A phenylalanine sits in a loop of copper resistance protein C from Pseudomonadota, its aromatic ring a distinctive feature of a site made of loops and strands. This protein was the target for an 87-residue minibinder. Every structure and outcome described here was computed, and none was measured.

Target sequence: MKKTAISRGVLALIATGTMVFSQLALAHAHLASSVPAANAAVTPAPQHITLSFTEDVEAAFSGVDVMNAQHKAVGEKARLDGKQHDRLRVDFAQPLTQGAYQVNWHVLSVDGHKTHGSYTFTVK

Starting binder sequence: QQQEEEEDYELIARMAGLPPEDVEELKEALRNRRSSRRYRRARRRMMRRMRQYAREQGQDAEPYRLEAILEALIRALRRYIRREQQQ

Predicted structure:
Amino acid sequence: MKKTAISRGVLALIATGTMVFSQLALAHAHLASSVPAANAAVTPAPQHITLSFTEDVEAAFSGVDVMNAQHKAVGEKARLDGKQHDRLRVDFAQPLTQGAYQVNWHVLSVDGHKTHGSYTFTVK
Amino acid sequence: QQQEEEEDYELIARMAGLPPEDVEELKEALRNRRSSRRYRRARRRMMRRMRQYAREQGQDAEPYRLEAILEALIRALRRYIRREQQQ
Repeated sequence: MKKTAISRGVLALIATGTMVFSQLALAHAHLASSVPAANAAVTPAPQHITLSFTEDVEAAFSGVDVMNAQHKAVGEKARLDGKQHDRLRVDFAQPLTQGAYQVNWHVLSVDGHKTHGSYTFTVK
Repeated sequence: QQQEEEEDYELIARMAGLPPEDVEELKEALRNRRSSRRYRRARRRMMRRMRQYAREQGQDAEPYRLEAILEALIRALRRYIRREQQQ
């Protein structure tokens, strides 16, 4: 009881503080913006999507997975969008159908940190 | 202590397609502070592996970016070794 109470309180404060400091103190690539934007409903169906990160990423060691409403992967392998190393692009070989799409991304920044995240957009 | 989470060097190596045995060889070359020859050989091997993996992913990664990632890996390895030697 005494040990458990101290552990829960101390661990919660230390773990929360440590994780926040670790995340804030380390430069990590985070999703800064996307086209379509997160939670956007768009028309017409886009022929590609673009993800812009807060730092340069290494596309060869990064990935973006797009899933349709039936949980099927769509889209080609992500690649750099032009000459900027902070931007990834996914092209679609076939027109996207109406519905929701989940975008899952994982990137390795050039400072050696991995981050990941997800967002959705909808084709009306 | 970050033993619950994967070490920084292990994460970088996995994402860069580096086999664990090659990472161990580089770690040993750094730990023992022996001949720079062993370190240079291990480093060249890792650069070859990273370039090969990048090509397998369908992308030609710029050499300077691969070097930056390898340097980040080496920094993470040195941090790990320092913690290990202080025990």

Each candidate was made by mutating the reference, the best binder found up to that point, and was compared with it. The starting binder, which served as the first reference, could not be placed reliably on the target.

The first candidate combined Ala54Leu in helix 3 with Arg65Tyr and Leu66Gln in helix 4. None of the original residues had an assignable partner. As a result of these mutations, predicted affinity decreased. The position of the binder remained uncertain, so no contact could explain the loss.

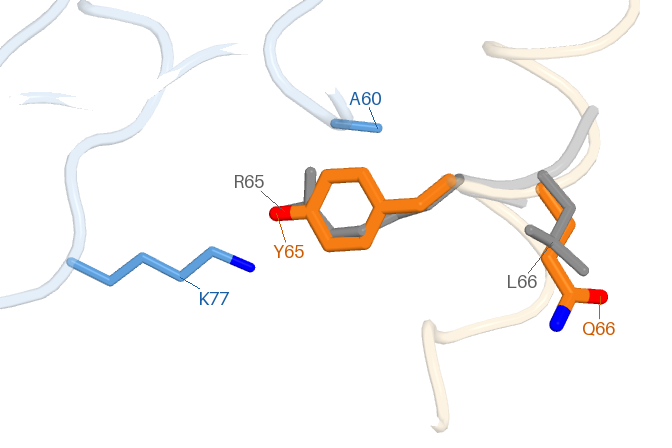
Arg65Tyr and Leu66Gln near target Ala60 and Lys77, with old side chains in gray, new ones in orange and target residues in blue. In every panel, a dashed line is a polar contact in that particular model; some don't hold up in repeat predictions, and the text doesn't count them.

Gln57Arg put a positive charge in helix 3, replacing an amide with no established contacts. The mutation was classified as affinity-reducing in the prediction. Arginine also left the complex undefined, and the starting binder remained the reference.

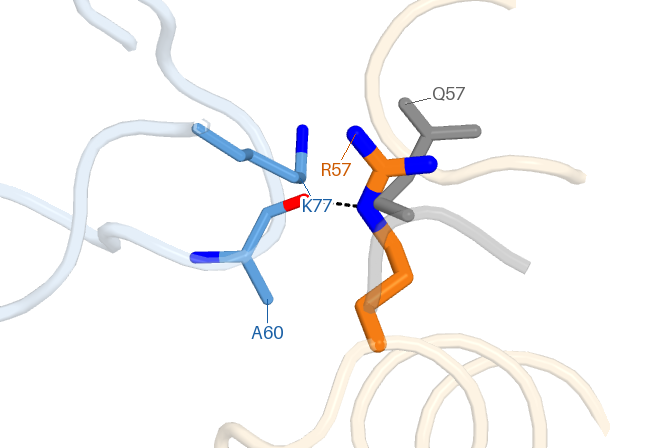
Gln57Arg with target Ala60 and Lys77.

Gln59Phe exchanged a polar loop residue, its partners likewise unknown, for an aromatic one. Carrying it, the binder was predicted to bind worse than the reference. No dependable arrangement emerged in which to examine the ring.

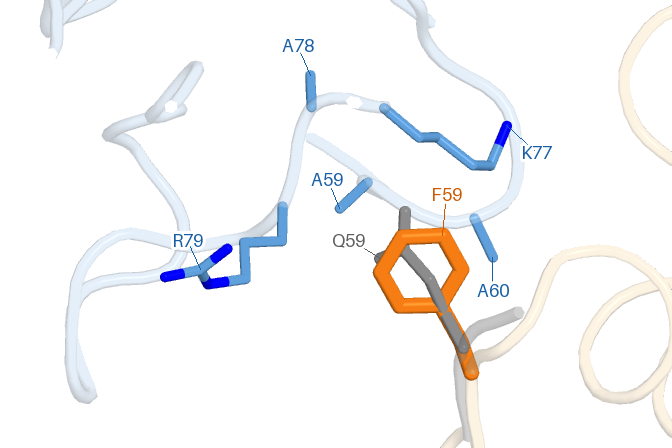
Gln59Phe with target Ala59, Ala60 and Lys77 to Arg79.

Met50Tyr replaced a flexible helix 3 side chain, not yet located against the target, with a rigid ring. When it was applied, predicted binding went down. The model again offered no trustworthy contacts to say why.

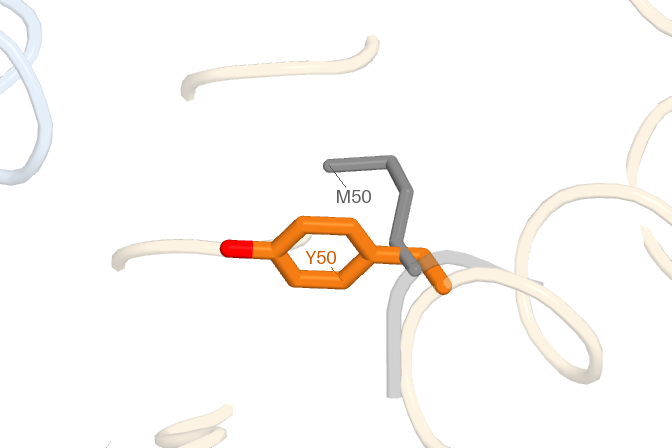
Met50Tyr in the superimposed binders, with no target residue near enough to draw.

Ala72Pro altered a helix 4 residue with no known partner. As a result, computed affinity fell, and the complex stayed unresolved. Proline lacks the backbone NH needed for helical hydrogen bonding, so it may have disturbed the helix.

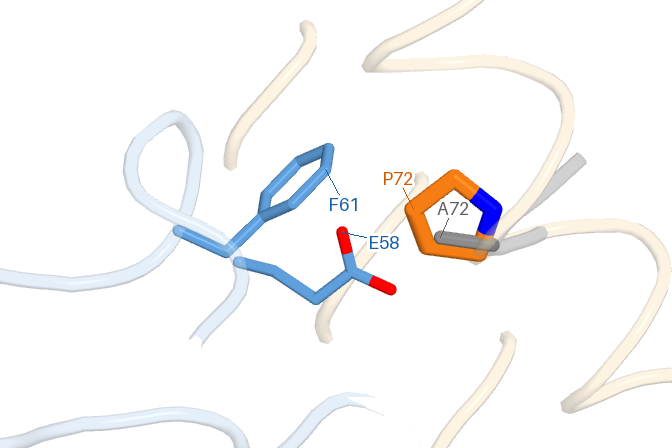
Ala72Pro with target Glu58 and Phe61.

Leu11Asp placed an acid in helix 1, where the leucine had no identifiable contacts. The prediction classed this mutation as strongly affinity-enhancing. The binder now took up a well-defined position, with Asp11 lying against target Lys114 and forming a salt bridge to it. Leucine could offer lysine only nonpolar contact, whereas the charge pair probably favored one particular alignment of the helix. This candidate became the reference.

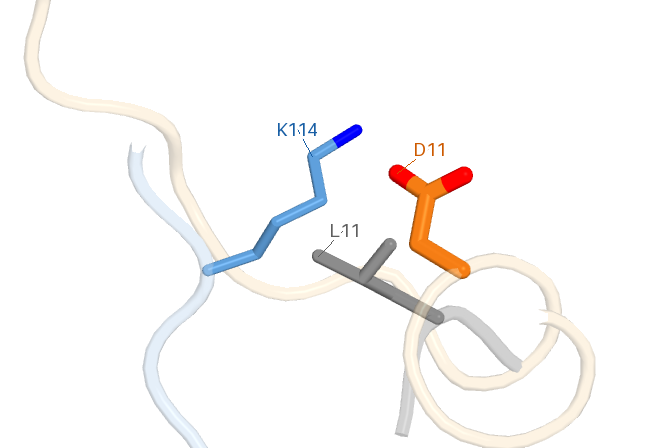
Leu11Asp with target Lys114.

Ala54Met enlarged a helix 3 residue that just grazed target Ala60 and Phe61. With methionine there, the binder was predicted to bind far worse than the reference, and its placement became unreliable. The space beside this target loop may have been too tight for a longer side chain, a reading consistent with the earlier candidate containing Ala54Leu.

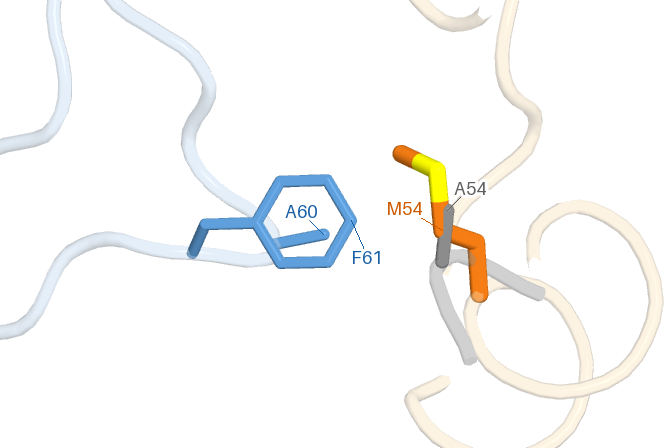
Ala54Met with target Ala60 and Phe61.

The next candidate joined Glu7Asp and Met15Phe in helix 1 with Gln59Arg. Glu7 had rested on target His113, hydrogen bonding to it and to the Lys114 backbone, while Met15 lay against target Val107, Leu108 and Lys114. Gln59 had contacted target Ala59, Ala60 and Arg79 and hydrogen bonded to the Ala78 backbone. Once all three mutations were applied, predicted binding dropped sharply and no clear complex remained. A shortened acid, a bulky ring or a positive charge near target Arg79 could each have been responsible.

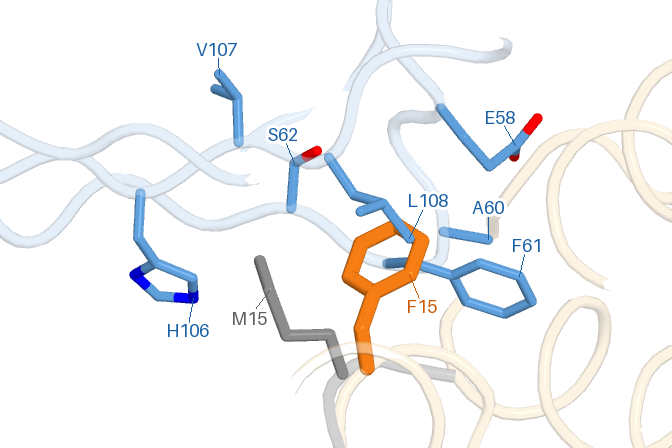
Met15Phe, superimposed on the reference complex, with target Phe61 and His106 to Leu108.

Gln59Phe was then tested alone on the Asp11 reference, where the glutamine both packed against the target and bonded to its Ala78 backbone. As a result of the mutation, predicted affinity decreased. Phenylalanine kept the contacts with target Ala59, Ala60 and Arg79 but could not make the hydrogen bond. Binder Glu5 also lost its bond to target His116, and binder Gln57 its contact with target Ala60. Packing alone apparently did not replace what the amide had supplied.

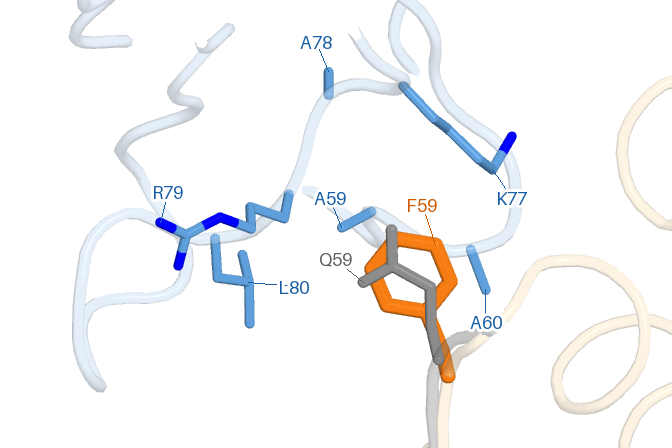
Gln59Phe with target Ala59, Ala60 and Lys77 to Leu80.

Glu5Asp, Gln57Arg and Gln59Phe came together next. Glu5, in helix 1, had formed a salt bridge with target Lys114 and hydrogen bonds with His116 and, through its own backbone, His28. Gln57 had touched target Ala60 and hydrogen bonded to Lys77, and Gln59 held the target's Ala78 backbone. The combination was classified as strongly affinity-reducing in the prediction. The binder no longer settled in one place, perhaps because polar contacts were disturbed in two regions at once.

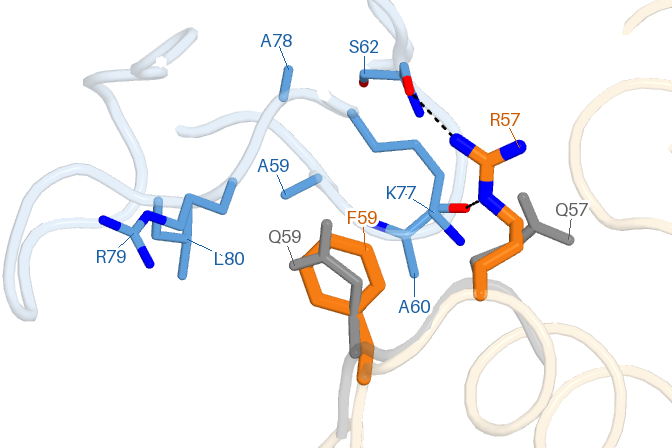
Gln57Arg and Gln59Phe with target Ala59, Ala60, Ser62 and Lys77 to Leu80.

Arg51Ala trimmed a helix 3 side chain that had no lasting contact with the target. Carrying this mutation, the binder was expected to bind much worse than the reference, and its position became indeterminate. Interface contacts did not explain this. The arginine may have supported the binder's own fold or charge balance.

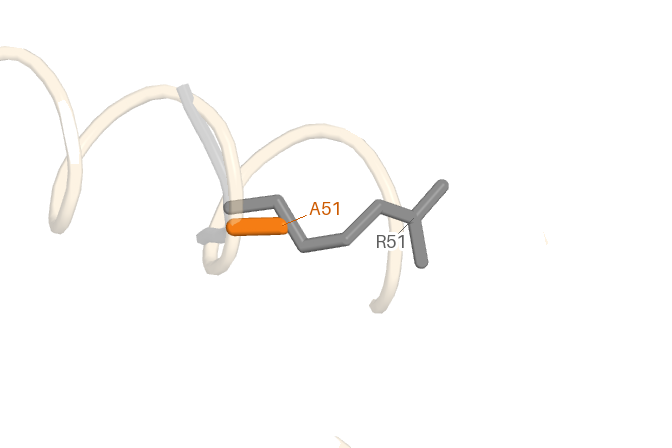
Arg51Ala, with no target residue near enough to draw.

Gln2Ile, Gln57Tyr and Gln59Trp replaced three amides with more hydrophobic groups. Gln2, in the N-terminal loop, had lain against target His30, Leu31 and Trp105 and bonded to the Leu31 backbone, while the other two bonded to target Lys77 and Ala78. When these mutations were applied, modelled binding went down steeply, leaving no credible complex. Lost hydrogen bonds and added bulk were both plausible causes, but the mutations could not be judged separately.

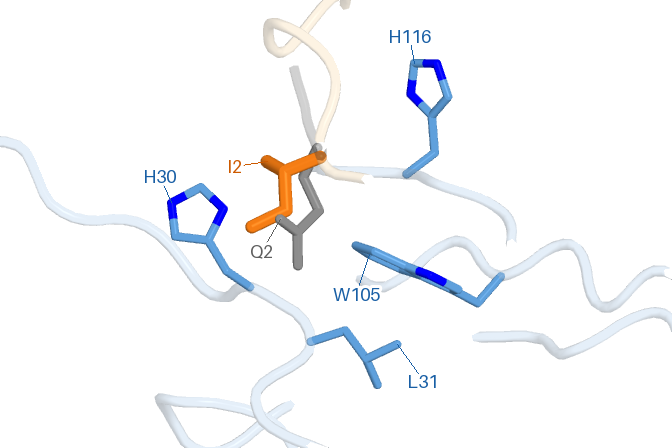
Gln2Ile with target His30, Leu31, Trp105 and His116.

Ala68Arg lengthened a helix 4 residue that had only brushed target Val110. As a result, predicted affinity increased. Arg68 lay against Val110 and formed a salt bridge with target Asp111, although binder Arg65 lost contact with target His85. Arginine probably suited this spot because its hydrocarbon stem could cover the valine while its charged tip reached the acid. The candidate became the reference, carrying both Asp11 and Arg68.

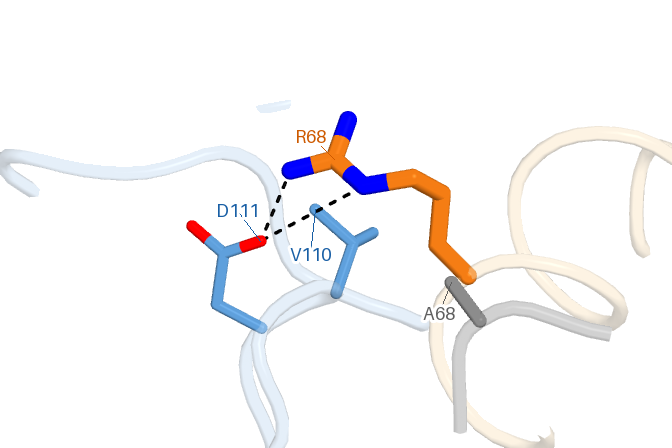
Ala68Arg with target Val110 and Asp111.

Asp8Gln in helix 1 and Ser35Arg in a loop were combined with Gln59Phe. Neither Asp8 nor Ser35 had a persistent partner, whereas Gln59 touched target Ala59 and Ala60 and retained its bond to the Ala78 backbone. The prediction put this candidate in the strongly affinity-reducing class, with no reliable placement. Gln59Phe was a reasonable suspect, having been unfavorable alone, but the other mutations could have contributed.

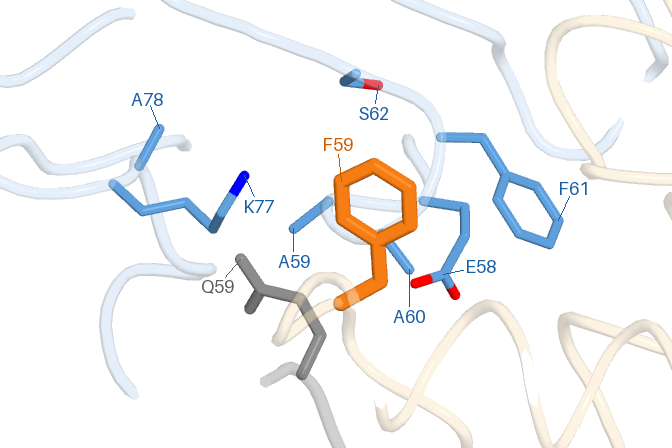
Gln59Phe, superimposed on the reference complex, with target Glu58 to Ser62, Lys77 and Ala78.

Another candidate contained Glu4Tyr, Glu5Lys and Met50Phe. In the current reference, loop residue Glu4 and helix residue Glu5 made only glancing contact with target His30 and His113, respectively, while Met50 rested on target Phe61. Bearing these mutations, the binder was predicted to bind far worse than the reference and lost its defined position. Removing acids near target Lys114 or crowding Phe61 might have accounted for this, though neither was tested alone.

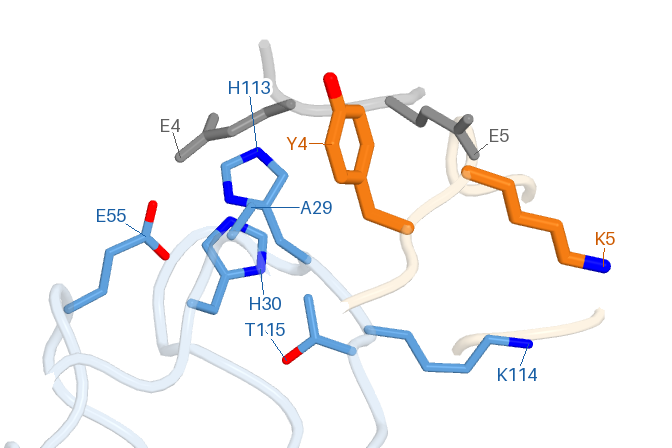
Glu4Tyr and Glu5Lys, superimposed on the reference complex, with target His30, Glu55 and His113 to Thr115.

Asp8Gln returned alongside Arg14Glu, also in helix 1, and Arg34Gly in a loop. None of the three original residues touched the target consistently. When this set was applied, predicted binding went up. Gln8 lay against target Gly112 and hydrogen bonded to the backbone of Asp111 and Gly112. Glu14 came lightly against target Lys114, and Gly34 stayed out of steady contact. Binder Met15 also gained contact with target His106, and binder Gln59 regained target Arg79. A longer, neutral side chain beside the target's Asp111 and an acid near its Lys114 both made chemical sense, but no mutation could be credited individually. All three were carried into the new reference.

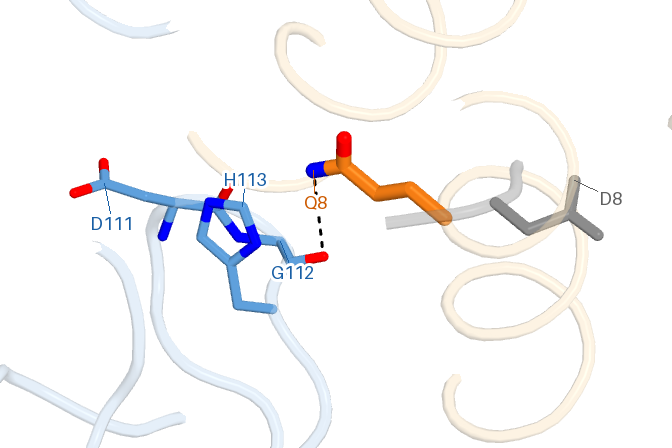
Asp8Gln, with the earlier binder superimposed, beside target Asp111, Gly112 and His113.

Arg65Glu reversed the charge of a helix 4 residue that formed a salt bridge with target Glu58 and lay against Val110. As a result, computed affinity fell sharply and the binder could no longer be positioned with confidence. The mutation had probably turned attraction to Glu58 into repulsion.

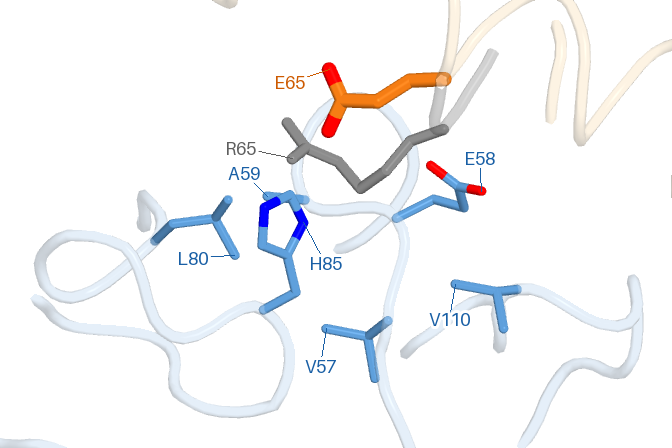
Arg65Glu with target Glu58, His85 and Val110.

Gln57Arg was tested on the same reference, in which the glutamine hydrogen bonded to target Lys77. It was classified as affinity-reducing in the prediction. Arg57 bonded instead to the backbone of target Ala60 and Ser62. Arginine cannot accept a hydrogen bond from lysine and shares its charge, and the new bonds apparently did not compensate.

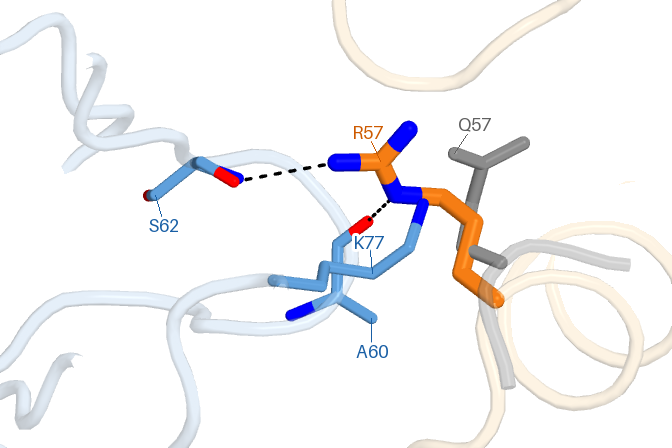
Gln57Arg with target Ala60, Ser62 and Lys77.

The best design overall therefore carried Asp8Gln, Leu11Asp, Arg14Glu, Arg34Gly and Ala68Arg. It was predicted to bind far better than the starting binder, through a confidently modelled interface.

Final binder sequence: QQQEEEEQYEDIAEMAGLPPEDVEELKEALRNRGSSRRYRRARRRMMRRMRQYAREQGQDAEPYRLERILEALIRALRRYIRREQQQ

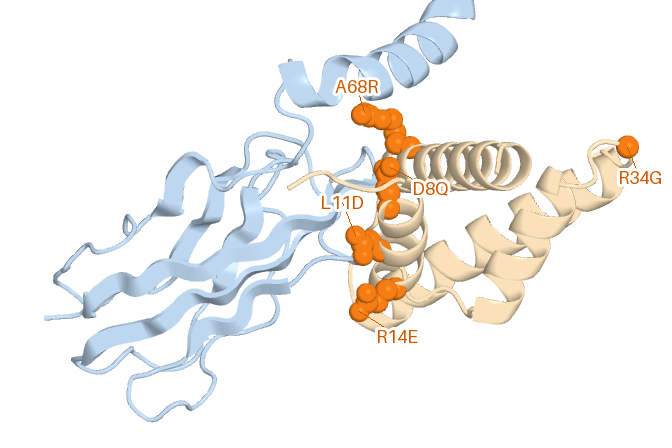
The final complex, with the target in pale blue, the binder in pale orange and the mutated side chains as orange spheres.

The predictions favored a binder that surrounded a hydrophobic patch with matched charges. Target Phe61 was covered by binder Ala16, Met50, Tyr53, Leu66 and Ile69, with Ile69 also reaching target Leu108 and Val110. Binder Met15 lay across target His106 to Leu108, and binder Ile12 against target Gly112. Among the charges, the clearest preferences were an aspartate at binder position 11 for target Lys114 and arginines at 65 and 68 for target Glu58 and Asp111. Neutral hydrogen-bonding residues completed the interface: binder Gln57 at target Lys77, Gln59 at the Ala78 backbone, Tyr64 at His85 and, less certainly as a cause of improvement, Gln8 at the Asp111 and Gly112 backbone.

The predictions disfavored a large side chain at binder position 54, arginine at 57, an aromatic ring at 59, an acid at 65, proline at 72 and alanine in place of Arg51. Added hydrophobic bulk never improved a candidate. This target was modelled as preferring complementary charges and well-placed amides around the nonpolar contacts the binder already offered.